A binder for this site on a (2Fe-2S)-binding protein from Planctomycetota has to cope with mixed chemistry. Helices set polar and charged side chains beside aliphatic ones, a glycine-rich loop offers mostly backbone, and a phenylalanine and a run of prolines add nonpolar surface. Any polar group that the binder covers gives up water and needs a new partner.

Target sequence: MDLEAKICYCFHVTRRKLANFIRLNRPKVASQLSECGGAGTGCGWCIPFLKQLHQQAVDGGETELERLSPAEYERRRAAYVRAGKGTPPPGATPLPPEG

Starting design, a nanobody of 120 residues: QLQLVESGGGLVQAGGSLRLSCTASGRPYLMGWFRQGPGKEREFVARIFVNTGSTYYADSVKGRFTISRDNAKNTLYLQMNSLKSEDTAVYYCAANGPDHFGNFYNFESWGKGTRVTVSS

Modelled complex:
Amino acid sequence: MDLEAKICYCFHVTRRKLANFIRLNRPKVASQLSECGGAGTGCGWCIPFLKQLHQQAVDGGETELERLSPAEYERRRAAYVRAGKGTPPPGATPLPPEG
Amino acid sequence: QLQLVESGGGLVQAGGSLRLSCTASGRPYLMGWFRQGPGKEREFVARIFVNTGSTYYADSVKGRFTISRDNAKNTLYLQMNSLKSEDTAVYYCAANGPDHFGNFYNFESWGKGTRVTVSS
Repeated sequence: MDLEAKICYCFHVTRRKLANFIRLNRPKVASQLSECGGAGTGCGWCIPFLKQLHQQAVDGGETELERLSPAEYERRRAAYVRAGKGTPPPGATPLPPEG
Repeated sequence: QLQLVESGGGLVQAGGSLRLSCTASGRPYLMGWFRQGPGKEREFVARIFVNTGSTYYADSVKGRFTISRDNAKNTLYLQMNSLKSEDTAVYYCAANGPDHFGNFYNFESWGKGTRVTVSS
């Protein structure tokens, strides 16, 4: 997924915003990425990817985001939410229709 | 684990105001308020980041409730104005230390709660 891709659908935080936040603030732990627009504090779907982005900034390497399209990411998030694993707040990006 | 103690709950008339407090042990980076009304699931009310003071509110309380923090006392507040019967609930303080992501349902540490009853 490129820099314009939305990572947090609950609070509309893009990969670019997260990358800029990491460069400017140099967070010591992954949970500090949540200060970037509240990322990860909604439904919780993006938390594993936020951890990967932080780890990439610390020691390099790849994230799962390099192998995912925005459509696949959104589809997997929808499945996560529909499985009851997290509830999006009001104002979150609506889930795509089933089917 | 952080230890959290709420206070300030009670009985109040509709349209009234009440201020809740939560004293924390340790060094939280993210604190919030949740509530559980009779026969309802626990719901998010508000949260604040300790370092930036950035706040976020549930739509149902926006404009009526204010979350704030006294960093010197390590104390979280919830100022509740224009109270409605729908605000009747047990109110819980929640907090995370820096090693845990918090979300609406997955905070690391919780208080025992303080009861707020809004009468008409």

All structures here are computer models, and every effect on binding is predicted from them, not measured. Numbering is sequential along each chain and follows no antibody scheme.

At the start, the binder's CDR3 loop lays Phe101 against the target's helices and Phe104 against its loops, with Pro98, Asn103 and Tyr105 also in contact. The binder's Tyr29 in CDR1, and Phe49 and Tyr56 in the CDR2 region, complete the interface. Each step mutates the incumbent, the best binder so far, and is judged against it.

Step 1 makes Tyr105Leu in CDR3, and predicted affinity is lower. The tyrosine rests against target Thr87, whereas leucine finds no lasting partner. Binder Phe101 picks up target Gly40, but that does not compensate. The shorter, branched side chain probably lacks the reach and flat face of the ring, and Tyr105 stays.

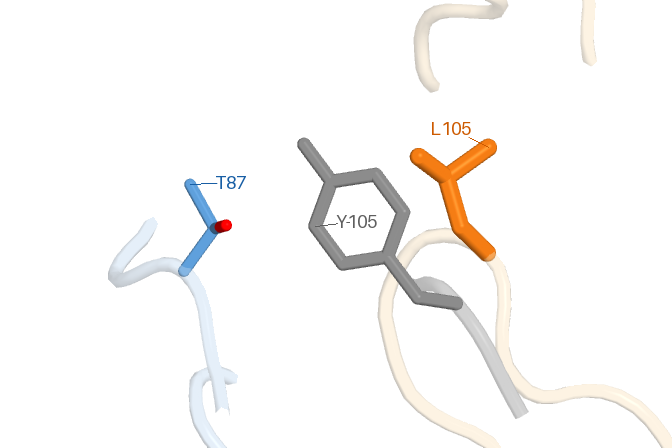
Tyr105Leu beside target Thr87, with the old side chain in gray, the new one in orange and the target in blue. Here and below, any dashes link polar atoms that lie close in one sampled model; the text goes by what most predictions agree on, which may be fewer bonds.

Step 2 pairs Leu30Ile in CDR1 with Phe104Trp in CDR3. Predicted affinity is essentially unchanged. Either residue at position 30 only grazes target Thr41. Tryptophan keeps the main-chain hydrogen bond to Thr41 and the contact with target Gly42, spreads along the target from Thr87 to Pro90, and hydrogen-bonds to the Thr87 backbone, but it gives up target Phe11. The larger ring may simply trade one patch for another. Neither mutation is kept.

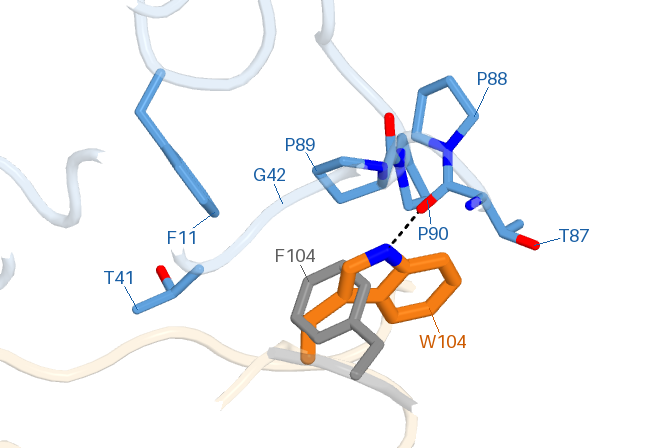
Phe104Trp among target Phe11, Thr41, Gly42 and Thr87 to Pro90.

Step 3 combines Tyr29Thr and Phe49Asn, giving much lower predicted affinity. In the incumbent, Tyr29 lies against target Ser31 and Phe49 covers target Ser34 and Glu35. With small polar side chains in both places, the binder cannot be placed reliably. This helical surface, though polar, may favor the broad cover of a ring, but the two losses cannot be separated.

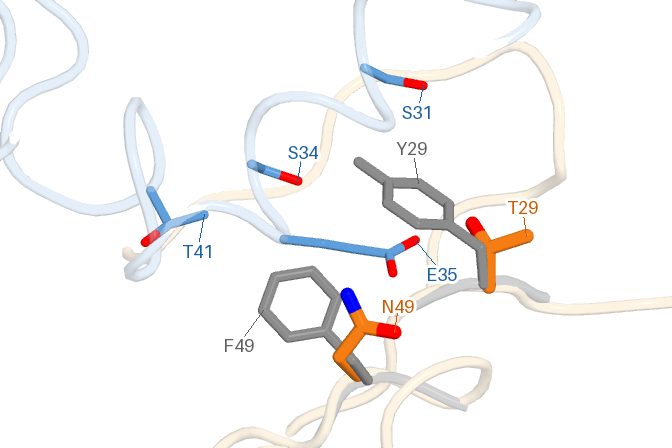
Phe49Asn and Tyr29Thr laid onto the incumbent's pose, near target Ser31, Ser34, Glu35 and Thr41.

Step 4 changes CDR3 with Pro98His, Phe101Ile and Gly102Gln. Predicted affinity falls sharply, and no trustworthy pose emerges. Before the change, Pro98 makes a backbone hydrogen bond to target Ser31, Phe101 nestles among target Ala30, Ser31, Ser34, Ile47, Leu50 and Lys51, and Gly102 skims the glycine-rich loop. Replacing a proline and a glycine could reshape CDR3 just as it loses a well-seated ring.

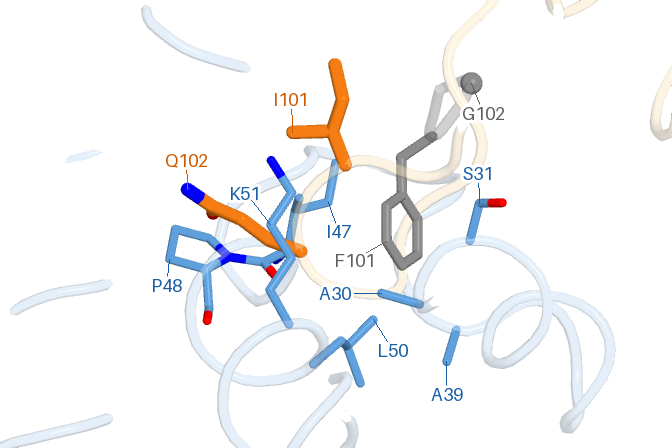
Phe101Ile and Gly102Gln superimposed on the incumbent's pose, with target residues including Ala30, Ser31, Ile47, Leu50 and Lys51.

Step 5 introduces Leu30Arg, Pro98Met and Tyr105Lys, and predicted affinity is far lower. The original residues lie by target Thr41, Ser31 and Thr87 respectively, while the variant's placement is too uncertain to assign contacts. Long cationic side chains are costly to shield from water, and methionine lacks proline's rigidity, so any of the three could be responsible.

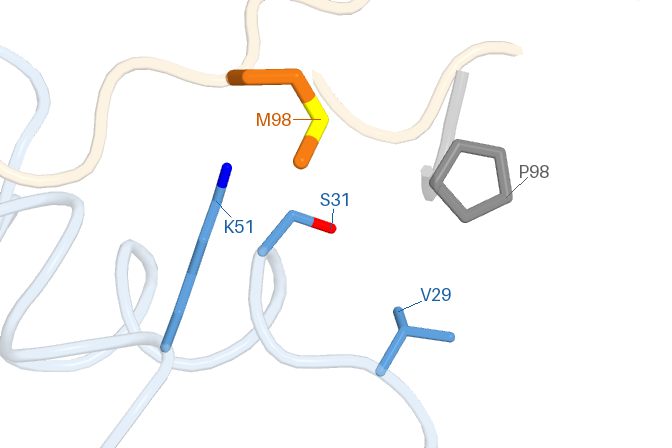
Pro98Met laid onto the incumbent's pose, near target Val29, Ser31 and Lys51.

Step 6 makes Phe101Leu alone. The result is a large drop in predicted affinity, with no dependable model of the complex. Leucine is still hydrophobic, so the niche formed by target Ala30, Ile47, Leu50 and their neighbors appears to need the size or flat shape of phenylalanine as well. Loss of this ring could also be enough to explain step 4.

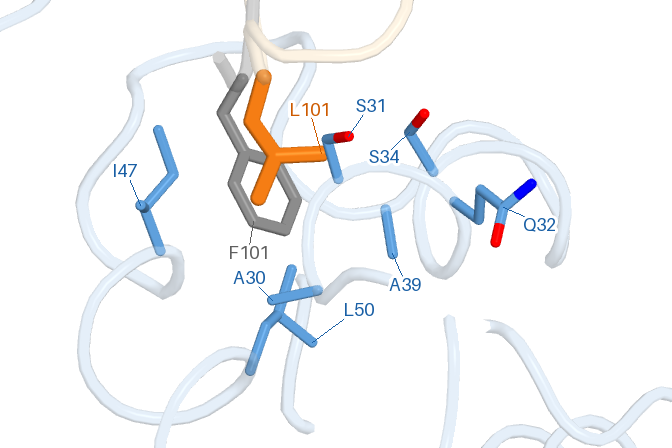
Phe101Leu among target residues including Ala30, Ser31, Ser34, Ile47 and Leu50.

Step 7 brings together Tyr29Asn, Gly102Ala and Asn103Ile, and predicted affinity is higher. Position 29 lets go of target Ser31, and Ala102 brushes target Gly40 and Thr41 as glycine did. Where Asn103 leaned on Thr41, isoleucine lightly spans target Gly40, Thr41, Gly42, Gly44 and Ile47. Elsewhere, binder Arg47 now meets target Phe11 and hydrogen-bonds to Thr41, and binder Phe49 reaches target Gly38.

A nonpolar side chain may suit the exposed face of the glycine-rich loop, and alanine may stiffen CDR3, though no single mutation can take the credit. All three pass into the new incumbent.

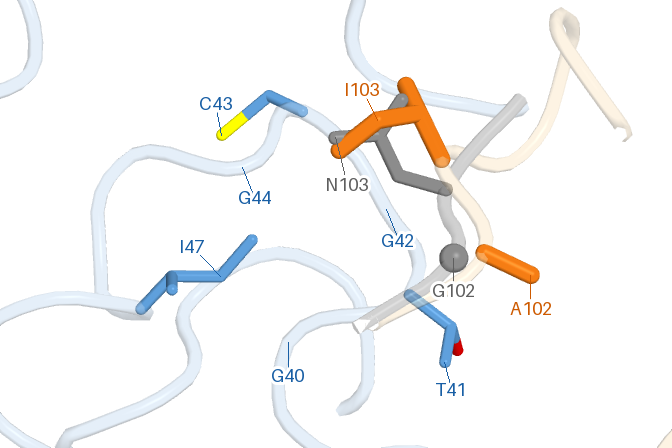
Asn103Ile and Gly102Ala beside target Gly40 to Gly44 and Ile47.

Step 8 tries Phe49Ser with His100Tyr. Predicted affinity is much lower, and the variant has no convincing pose. In the incumbent, Phe49 covers target Ser34 and Gly38, while His100 in CDR3 only grazes target Ser31. Serine is far too small to cover the same surface. As in step 3, removal of the ring is a plausible cause, but it again comes with another mutation.

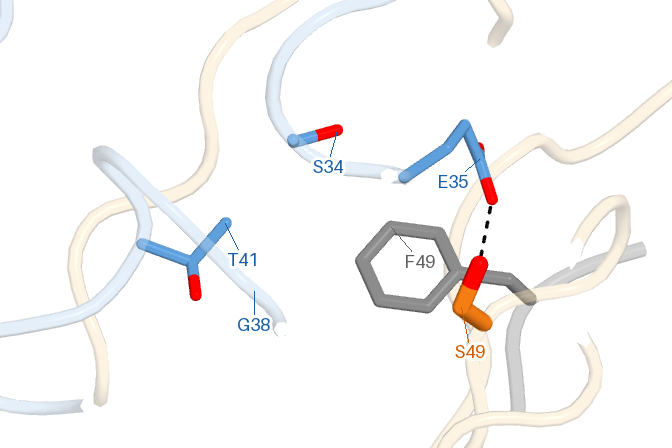
Phe49Ser near target Ser34, Glu35, Gly38 and Thr41.

Step 9, Pro98Glu on its own, lowers predicted affinity greatly. Proline's hydrogen bond to target Ser31 uses the main chain, which glutamate could also supply, yet the variant cannot be positioned with confidence. Proline may matter because its ring restricts the shape of CDR3, although the added charge could also contribute.

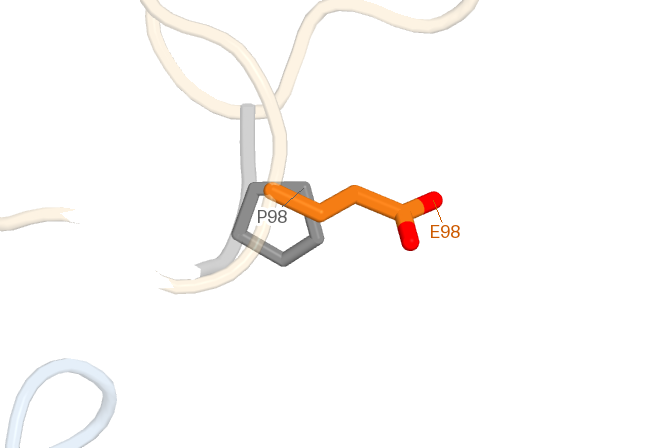
Pro98Glu, with no target residue close enough to be drawn.

Step 10 applies Asn29Tyr and Ser54Asn, and predicted affinity rises. The restored tyrosine lightly touches target Ser31, Ser34 and Thr41, where asparagine had no stable contact. Position 54, in CDR2, has no regular target partner before or after. The contacts point toward the tyrosine, which would suggest that step 7 gained despite its removal, but an indirect effect of Asn54 is possible. Both mutations are carried forward.

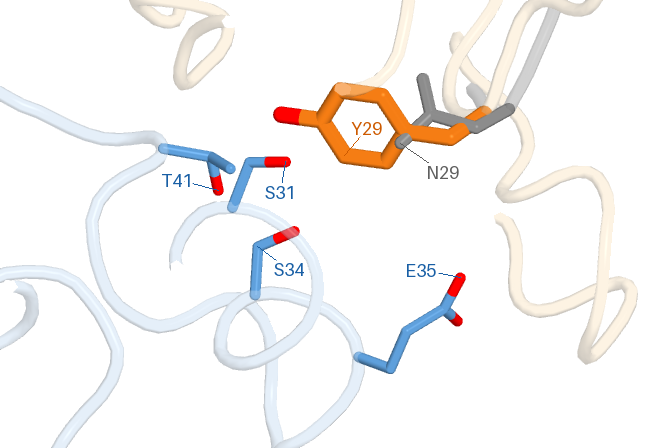
Asn29Tyr beside target Ser31, Ser34, Glu35 and Thr41.

Step 11 makes Leu30His, Phe49Leu and Pro98Leu, leaving predicted affinity far below the incumbent's. His30 sits more firmly on target Thr41, and Leu98 keeps the backbone bond to target Ser31 while adding contact with Gln32. Leu49 holds target Ser34 and Glu35 but no longer reaches Gly38.

The surrounding interface also shifts. Binder Thr52 gains target Glu35 as binder Asn51 loses its hydrogen bond there, binder Tyr56 replaces Tyr105 against target Pro89, and binder Arg47 loses a bond to the Thr41 backbone. The new contacts apparently cannot repay the loss of the proline, the aromatic ring or both, and His30 may carry its own cost.

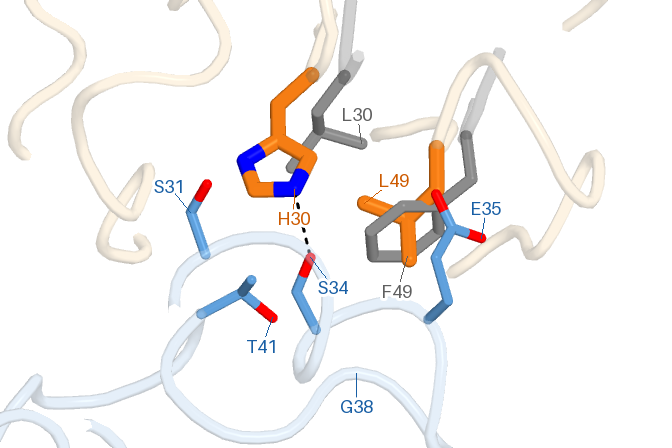
Phe49Leu and Leu30His with target Ser31, Ser34, Glu35, Gly38 and Thr41.

Step 12 makes Pro98Glu in the present incumbent. Predicted affinity is again far lower. This time the contacts can be read: glutamate retains the backbone bond to target Ser31 and adds a hydrogen bond to target Gln32, while binder Arg47 loses its bond to the backbone of target Thr41. A surface hydrogen bond often gains little over bonding to water, and the result fits the idea that proline's value lies in shaping the loop.

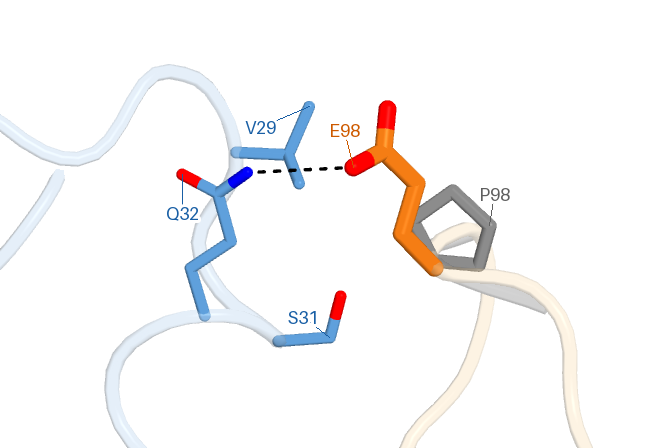
Pro98Glu near target Val29, Ser31 and Gln32.

Step 13 combines Tyr29His, His100Ser and Ile103Gly, and predicted affinity drops steeply. His29 hydrogen-bonds to target Ser34 and Glu35, and Ser100 remains marginal at target Ser31. Gly103 retains only a slight touch on target Thr41. Next door, binder Phe104 loses both its packing and its main-chain bond with target Gly42, and binder Arg47 loses the Thr41 backbone. A flexible glycine plausibly loosens this stretch of CDR3, though the other mutations may share the blame.

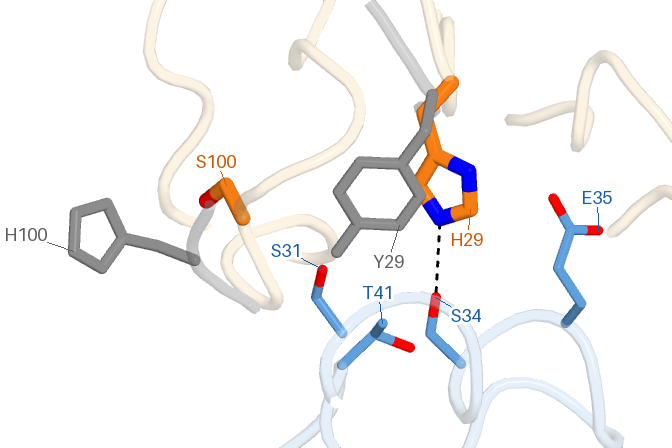
Tyr29His and His100Ser with target Ser31, Ser34, Glu35 and Thr41.

Step 14 tests His100Tyr alone, and predicted affinity is lower. Both rings make only glancing contact with target Ser31. Binder Tyr29 gains a hydrogen bond to target Ser34, while binder Arg47 loses the one to the backbone of target Thr41, an exchange that does not clearly explain the result. The decline is milder than in step 8, which hints that Phe49Ser added to the damage there, although the incumbents differ.

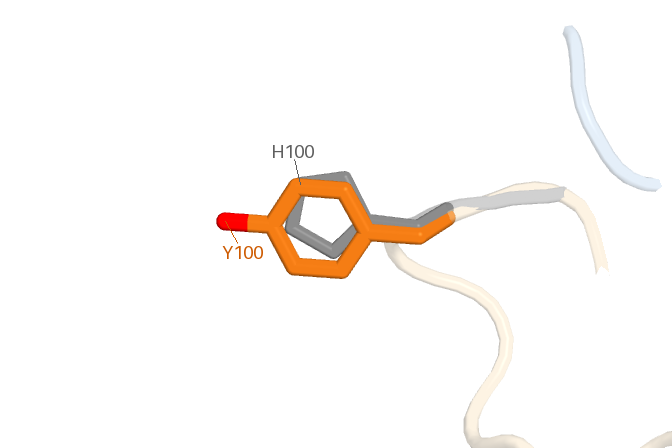
His100Tyr, with no target residue near enough to appear.

Step 15 places Gly97Asp and Pro98Glu side by side in CDR3. Predicted affinity comes out much lower. Position 97 has no settled target contact in either form, and Glu98 again bonds to target Ser31 and Gln32. Binder Thr52 gains target Glu35, but binder Arg47 loses its hydrogen bonding to target Thr41 and binder Phe101 slips off target Ser34. Adjacent acids may distort the loop, though the proline replacement alone could account for a large loss.

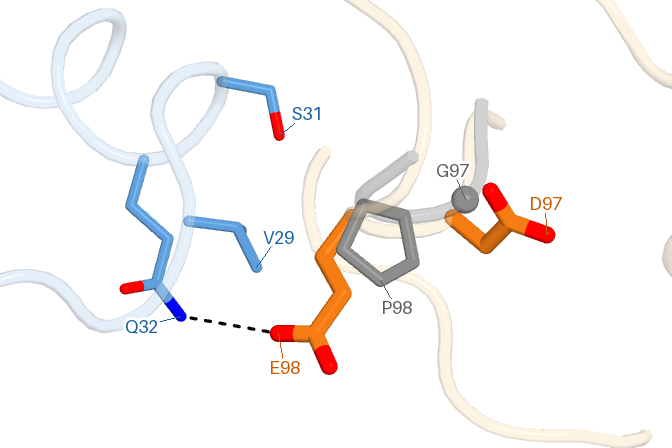
Pro98Glu and Gly97Asp near target Val29, Ser31 and Gln32.

Step 16 makes Phe107Tyr near the end of CDR3, and predicted affinity is higher. Neither residue engages the target consistently. Binder Thr52 gains contact with target Glu35, while binder Phe49 leaves target Gly38 and binder Arg47 loses its bond to the backbone of target Thr41. These contacts do not explain the gain, and the added hydroxyl may act within the nanobody by supporting the loop. Because the Arg47 bond disappears here too, its loss is a poor explanation for the earlier declines. Tyr107 joins the incumbent.

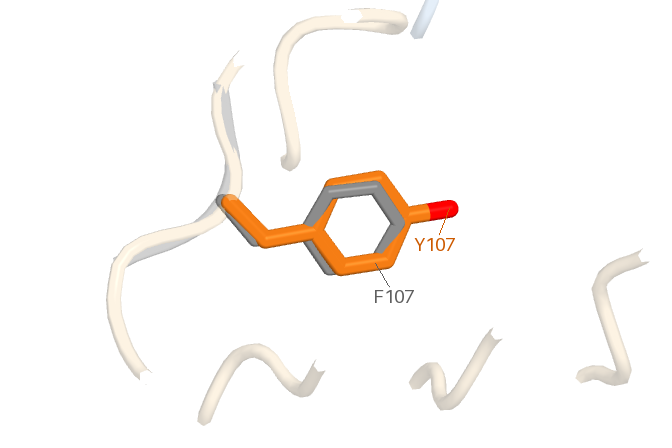
Phe107Tyr, with no target residue close enough to be shown.

Step 17 pairs Phe104Gly with Tyr105Arg, and predicted affinity is far lower. Gly104 keeps the main-chain bond to target Thr41 but loses the one to Gly42, along with the ring's packing against target Phe11, Gly42 and Pro89. Arg105 does not hold target Thr87 and Pro89 as tyrosine did. Binder Phe101 also loses target Lys51, and new hydrogen bonds from binder Tyr29 to target Gln32 and Glu35 do not make up the difference. The target's loops seem to need aromatic cover as well as backbone pairing, and the incumbent stands.

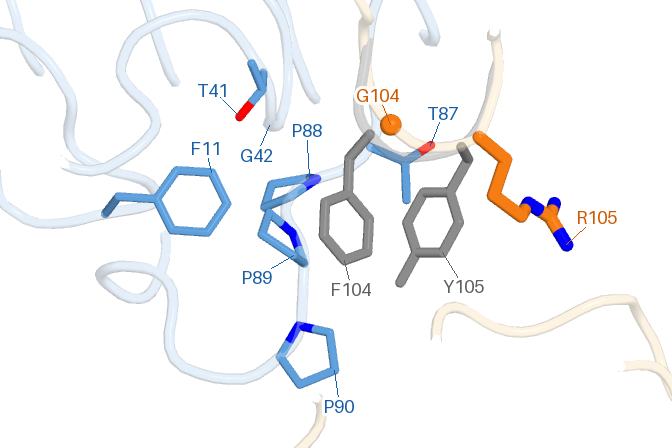
Phe104Gly and Tyr105Arg among target Phe11, Thr41, Gly42 and Thr87 to Pro90.

The best design overall comes from step 16. It differs from the start by Ser54Asn, Gly102Ala, Asn103Ile and Phe107Tyr, and its predicted affinity is much higher.

Final sequence: QLQLVESGGGLVQAGGSLRLSCTASGRPYLMGWFRQGPGKEREFVARIFVNTGNTYYADSVKGRFTISRDNAKNTLYLQMNSLKSEDTAVYYCAANGPDHFAIFYNYESWGKGTRVTVSS

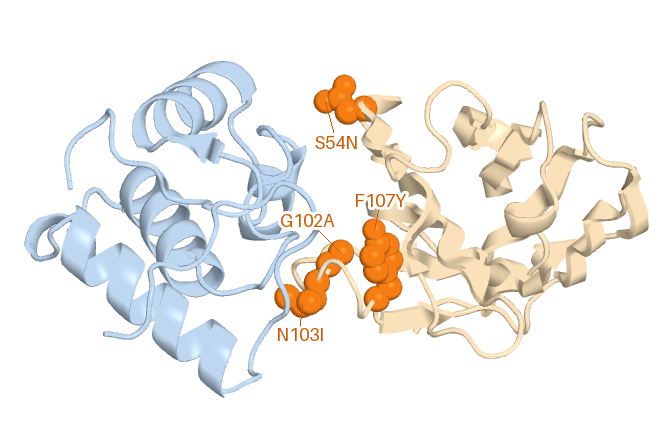
The whole final complex, with the target in pale blue, the binder in pale orange and the side chains that differ from the start as orange spheres.

The predictions favor a binder that presents aromatic rings from a well-shaped CDR3. The clearest preferences are for Phe101, in the helical niche by target Ala30, Ile47 and Leu50, and for Pro98, whose backbone bonds to target Ser31. Binder position 104 pairs its main chain with target Thr41 and Gly42 and appears to need a large ring, with tryptophan tolerated alongside Leu30Ile. Tyrosine is favored at 105, against target Thr87 and Pro89. Evidence from combined mutations also supports binder Phe49 and Tyr29 over the polar helix, and Ala102 with Ile103 along the glycine-rich loop. Binder Arg47, Asn51, Thr52 and Tyr56 make supporting contacts but remain untested by mutation.

At the binder's margins, the predictions prefer histidine to tyrosine at 100 and tyrosine to phenylalanine at 107. They disfavor exchanging the central rings for aliphatic, small or charged side chains, and they disfavor giving up Pro98, even when its replacement adds a hydrogen bond. Every predicted gain leaves that core in place and comes from residues that touch the target lightly or have no lasting contact with it.